# Nanobody design against a bacterial TIGR02436 family protein

The surface this nanobody covers is almost entirely helical, with hydrophobic, polar and charged side chains lying close together. It belongs to a bacterial protein of the TIGR02436 family, and the sequence used may be just one domain.

Target sequence: MSRKDFLLKCTISLKECNETLYWLDLLLKTNYITNSQYEILMKECSELRKLLISITKTTKESLNKI

Starting nanobody, 123 residues: QVQLQESGGGLVQAGGSLRLSCTASGRLSSTYVMGWFRQAPGKDREFVAAISSSGEFIDNAGSVKGRFTISRDNAKNTVYLQMNSLKPEDTAVYYCAALDLGRSVSVLYRLYWGQGTQVTVSS

A model of the two together, with the target as the first chain:
Amino acid sequence: MSRKDFLLKCTISLKECNETLYWLDLLLKTNYITNSQYEILMKECSELRKLLISITKTTKESLNKI
Amino acid sequence: QVQLQESGGGLVQAGGSLRLSCTASGRLSSTYVMGWFRQAPGKDREFVAAISSSGEFIDNAGSVKGRFTISRDNAKNTVYLQMNSLKPEDTAVYYCAALDLGRSVSVLYRLYWGQGTQVTVSS
């Protein structure tokens, strides 16, 4: 796996995570999920977003040094 | 379909050290990120550190920089968190997490969590 390919996969995953946050809000507002389900999924997705931001930043910085 | 097993938590005096381990079993692709989060009582879970499957890309939260080191075993789906110069503020349940980047399904189906391991730092 190349470094550029890893960065691409991280970036795509981050975009999907942001889209998921949007869809969770919509699903709650339209009553497709309960408040309980929303809180669990939103928290997990938010924590995932933090991980992806962190590793994406580090990967970009590493590529700029090389 | 991925299970994460943490170990190495416990009670330690301030200034001491602990090493946490997390082993992934099941089917992770060749491209993934593993990391650690922690949750102190009454607080939200916070990011601690992450490492890529290759070991090349590492990041740490600012609150633990210089004290905690994340690493991985070259041959196994195992990561370690070496925690040095521990403070009472580091008391928390530490959760291992894994994100599989090689699958083409929704991101929530690619995120896995361990059950957590308690770290208690006494003054």

All structures and outcomes here are computed, with each replacement's effect inferred from a modelled interface rather than measured. Residues are numbered sequentially along each chain, not by an antibody scheme. Each variant is made from, and compared with, the current lead, meaning the best design so far.

## 1. What does S52F do in CDR2?

Predicted binding is weaker. Neither the starting design nor this variant is placed reliably on the target, so no contact explains the cost of exchanging a small serine for a bulky ring.

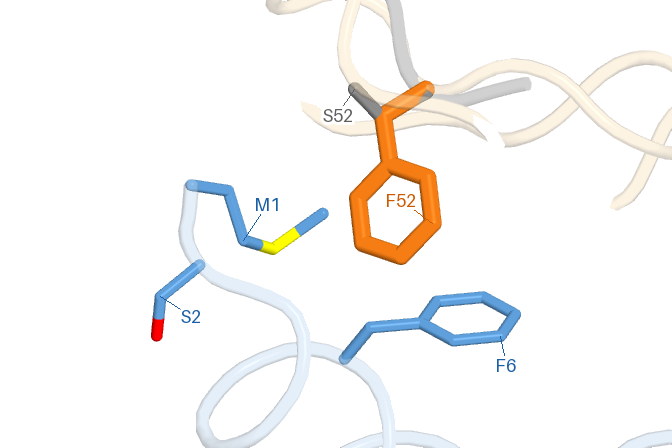
S52F near target M1, S2 and F6, with the old binder overlaid on the new pose; close-ups show the old side chain gray, the new one orange and target residues blue. Each close-up shows one of several predicted models, with close polar atoms joined by dashes; a bond that most other predictions lack is treated as absent in the text.

## 2. How does L108F fare in CDR3?

It is predicted to be neutral. Phenylalanine keeps the position hydrophobic while enlarging it, and the binder's placement remains uncertain. Leucine stays.

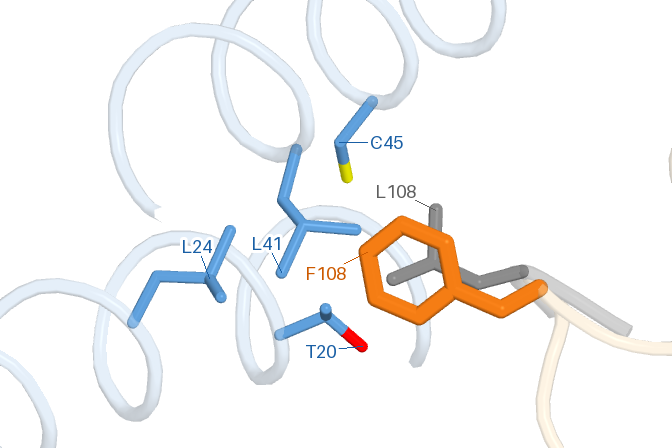
L108F with target T20, L24, L41 and C45.

## 3. What follows from V107K in CDR3?

The replacement is computed to be unfavorable. A compact hydrophobic side chain becomes long and positively charged, but there is no dependable pose from which to read the cause.

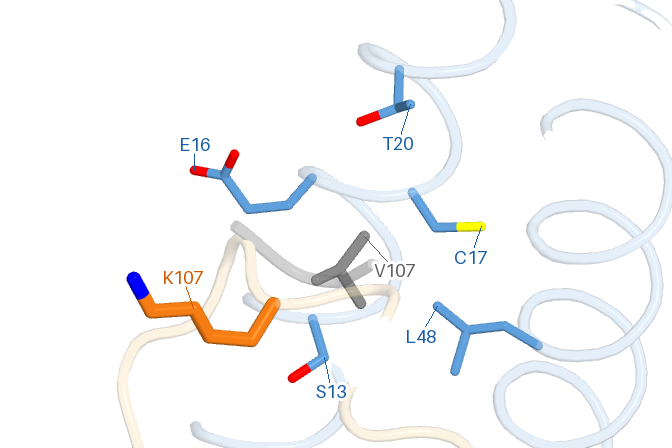
V107K with target S13, E16, C17, T20 and L48.

## 4. What is the effect of D59Y in CDR2?

By the model, the variant is about as likely to bind as the current lead. Trading a negative charge for an aromatic ring leaves the pose unresolved, and aspartate is kept.

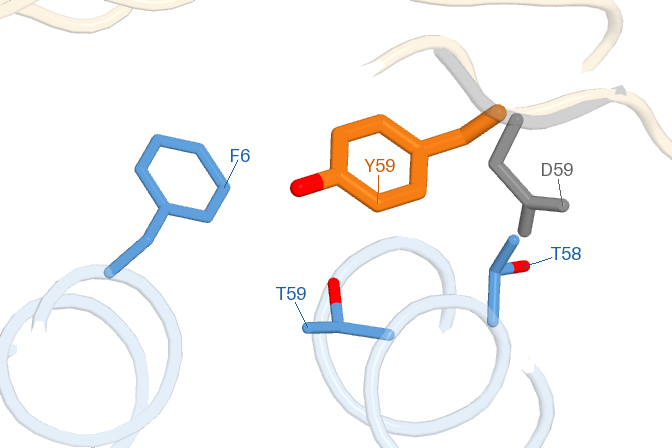
D59Y near target F6, T58 and T59, with the old binder overlaid on the new pose.

## 5. How does I51V compare in CDR2?

Predicted binding weakens. Valine is only one carbon smaller than isoleucine, and with both poses uncertain, contacts offer no explanation.

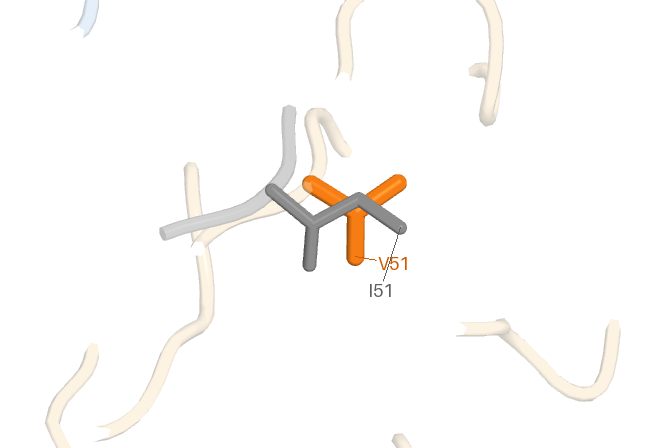
I51V, with no target residue close enough to draw.

## 6. What does V107R do in CDR3?

It is predicted to be deleterious, and the pose is still unsettled. Both lysine and arginine fall short of valine, suggesting that a long, positive side chain suits this position poorly. The starting design remains the current lead.

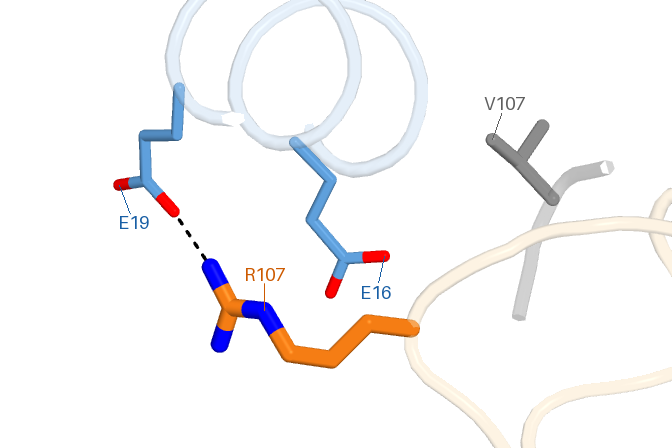
V107R near target E16 and E19, with the old binder overlaid on the new pose.

## 7. What happens with I58T in CDR2?

The variant is far more likely to bind, by the model, and becomes the current lead. The binder now has a well-defined pose, in which its T58 makes a backbone hydrogen bond with the target's own T58.

Threonine is smaller and more polar than isoleucine, which may let CDR2 settle against the helix. The earlier pose is too uncertain to confirm this.

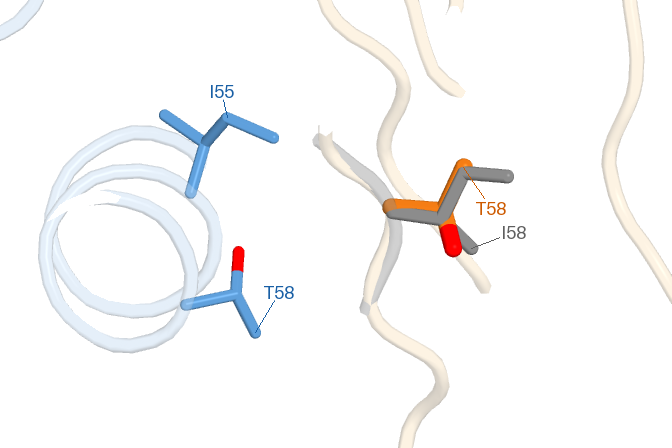
I58T with target I55 and T58.

## 8. How does V33Y fare in CDR1?

It is computed to be strongly unfavorable. Binder V33 nestles against target F6, L51 and I55, whereas the tyrosine variant has no reliable placement. This hydrophobic patch probably lacks room for a large ring with a polar tip.

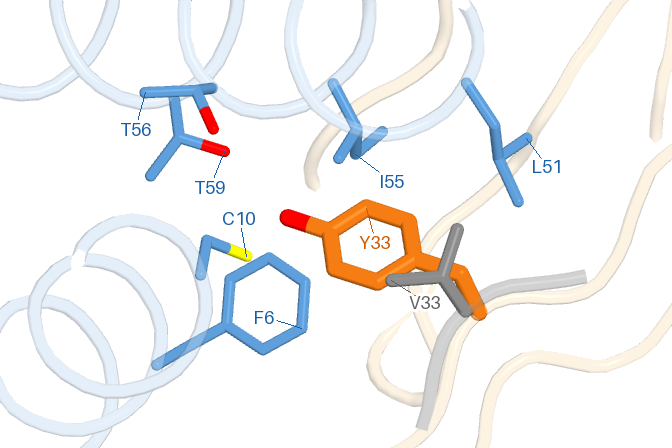
V33Y overlaid on the earlier pose, with target F6, C10, L51, I55, T56 and T59.

## 9. What follows from L99W in CDR3?

Predicted binding is much weaker. Leucine touches target L48 and L52, and tryptophan keeps both while adding C17 and R49. Binder A50 and L101 also gain contacts, with target L51 and L52 respectively.

However, binder V33 loses target F6, L101 loses K9, and V107 loses C17. The larger ring seems to disturb its neighbors' fit, so touching more residues need not help.

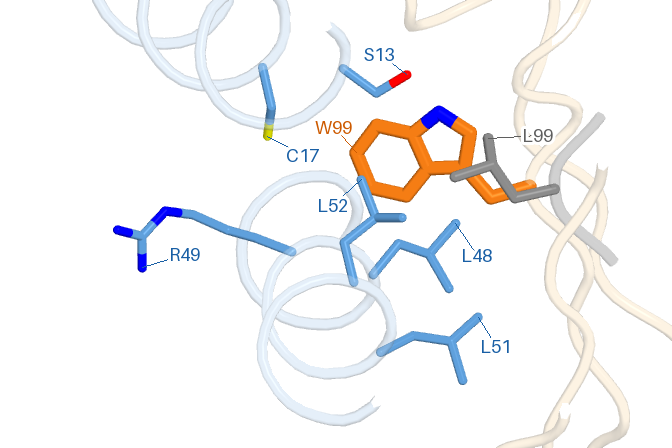
L99W with target S13, C17, L48, R49, L51 and L52.

## 10. What is the effect of L108T in CDR3?

The variant is less likely to bind, by the model. Leucine rests against target T20 and C45, but threonine holds no lasting contact. Binder V33 and L101 lose target F6, and V107 loses C17, though L101 gains L52 and Y109 gains L48.

Since phenylalanine is neutral here, albeit in a design with an uncertain pose, the position appears to need hydrophobic reach.

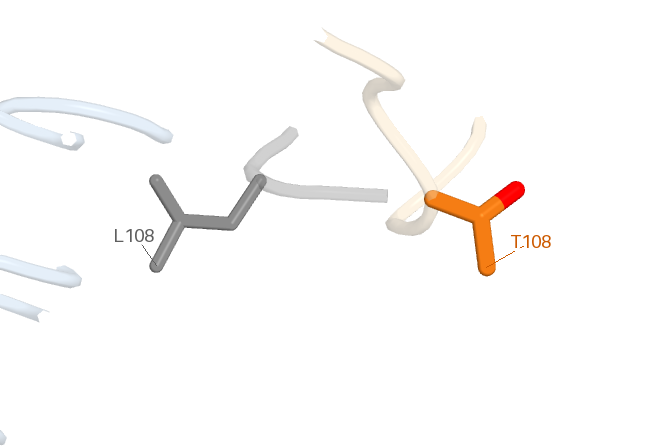
L108T, with the old binder overlaid on the new pose and no target residue close enough to draw.

## 11. What does L101R do in CDR3?

It is predicted to be highly deleterious. Leucine lies against target F6, K9 and C10, and with arginine the model can no longer place the binder with assurance. A positive charge is plausibly a poor match for a largely nonpolar spot beside a lysine.

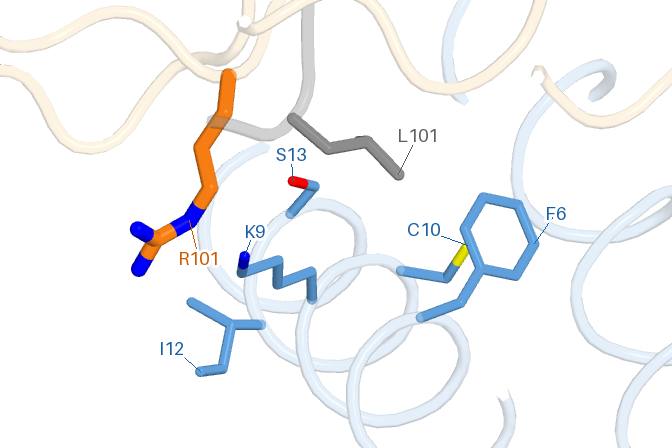
L101R overlaid on the earlier pose, with target F6, K9, C10, I12 and S13.

## 12. How does S52A compare in CDR2?

Predicted binding is stronger, and S52A joins I58T in the current lead. Alanine touches target F6 just as serine does, while binder A50 gains contact with target L51.

Removing a hydroxyl beside an aromatic ring may improve the hydrophobic fit. Together with the earlier S52F result, this points to a small, nonpolar side chain.

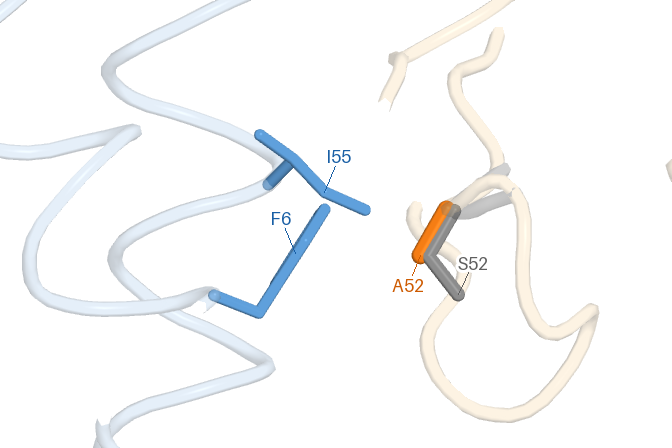
S52A with target F6 and I55.

## 13. What happens with L111F in CDR3?

The replacement is computed to be favorable and is carried into the current lead. Both side chains contact target E44 and L48, and binder A50 loses its contact with target L51. The contacts do not explain the gain, though the broader ring may cover the same surface more fully.

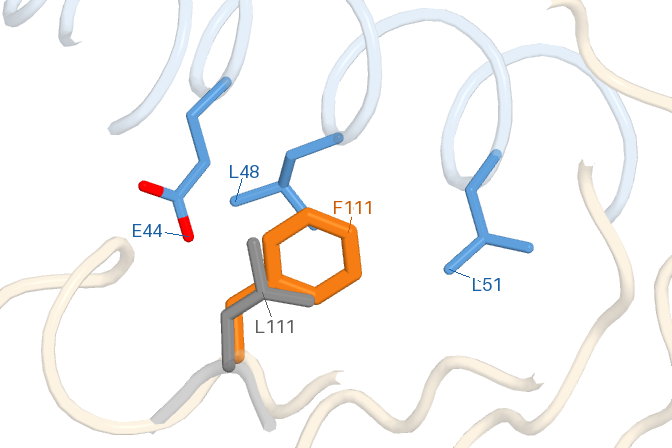
L111F with target E44, L48 and L51.

## 14. How does D59F fare in CDR2?

By the model, this variant is far less likely to bind. Aspartate hydrogen-bonds to target S54, touches target T58 and forms a salt bridge with K57. Phenylalanine gives up the polar bonds and lies against target F6, I55, T58 and T59. Binder T31 loses target F6, V33 loses L51, and F37 loses E47, while L108 gains T20.

The ring probably removes a polar anchor and shifts the interface. D59Y may be neutral earlier because that design has no settled interface to disrupt.

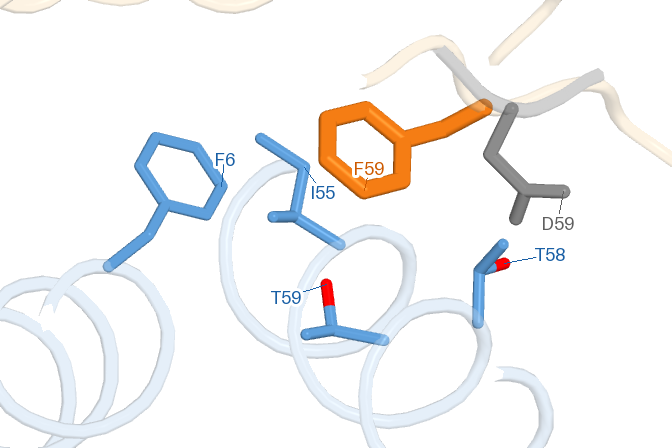
D59F near target F6, I55, T58 and T59, with the old binder overlaid on the new pose.

## 15. What follows from T58S in CDR2?

Predicted binding is essentially unchanged, so threonine stays. Serine preserves the backbone hydrogen bond with target T58, suggesting that either small polar residue serves.

Binder A50 loses target I55, and D59 loses its salt bridge with target K57. That bridge alone is therefore unlikely to explain the cost of D59F.

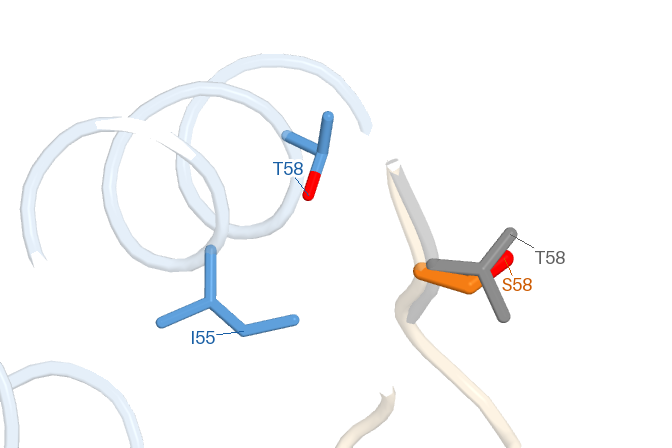
T58S with target I55 and T58.

## 16. What does F57H do in CDR2?

It is computed to be very unfavorable. Phenylalanine spans target R3, F6, T59 and S62, while histidine retains only R3 and T59. Binder A50 loses target I55, E56 no longer rests against R3, and the backbone hydrogen bond between the two T58 residues disappears. The smaller, more polar ring apparently supports CDR2 less well.

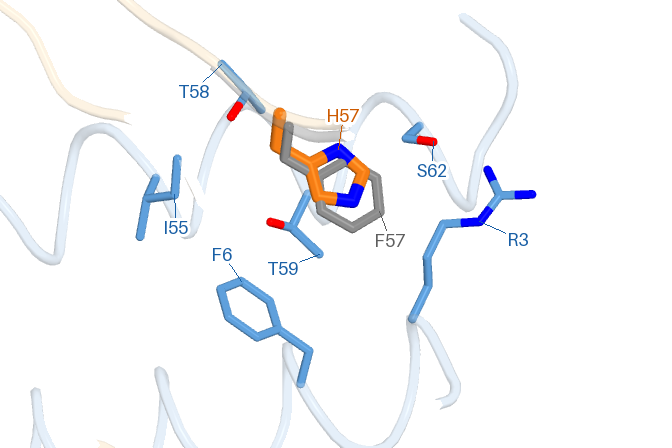
F57H with target R3, F6, I55, T58, T59 and S62.

## 17. What is the effect of Y32G in CDR1?

The replacement is predicted to be neutral and is not kept. Tyrosine and glycine alike only graze target F6, although binder T31 loses its F6 contact. The tyrosine ring seems to contribute little.

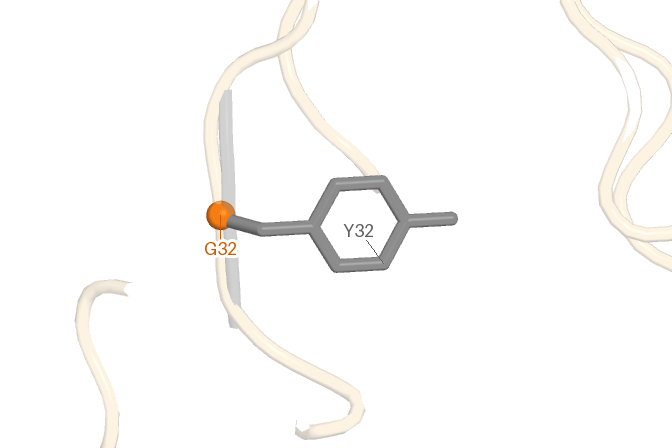
Y32G, with no target residue close enough to draw.

## What does this target want from a binder?

The best design overall carries S52A/I58T/L111F. Its modelled interface is well defined, and its predicted binding is much stronger than that of the starting design.

Final sequence: QVQLQESGGGLVQAGGSLRLSCTASGRLSSTYVMGWFRQAPGKDREFVAAIASSGEFTDNAGSVKGRFTISRDNAKNTVYLQMNSLKPEDTAVYYCAALDLGRSVSVLYRFYWGQGTQVTVSS

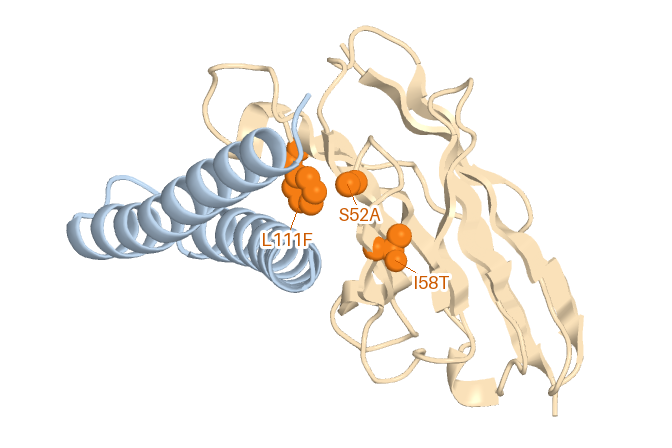
The final complex, with the target pale blue, the binder pale orange and side chains that differ from the start as orange spheres.

The predictions favor closely fitted hydrophobic side chains over target F6, L48, L51, L52 and I55. Around F6, that means compact V33 and A52, aliphatic L101 and aromatic F57 on the binder. Around L48, it means binder L99, V107 and F111, with a sizeable hydrophobic residue at 108 reaching target C45.

In CDR2, the predictions favor threonine or serine at 58, the site of the largest gain, and aspartate at 59 facing target S54 and K57. Binder E56, R110, D44 and R45 form modelled salt bridges with target R3, E16, K43 and E47 respectively, and framework F37 and F47 touch target L51. No variant tests those six positions.

The predictions argue against large rings at binder positions 33, 52 and 99, positive charges at 101 and 107, and the more polar replacements F57H and L108T. They also disfavor phenylalanine at 59 and shortening I51 to valine, with the evidence at 51 and 107, and against a ring at 52, coming from uncertain poses.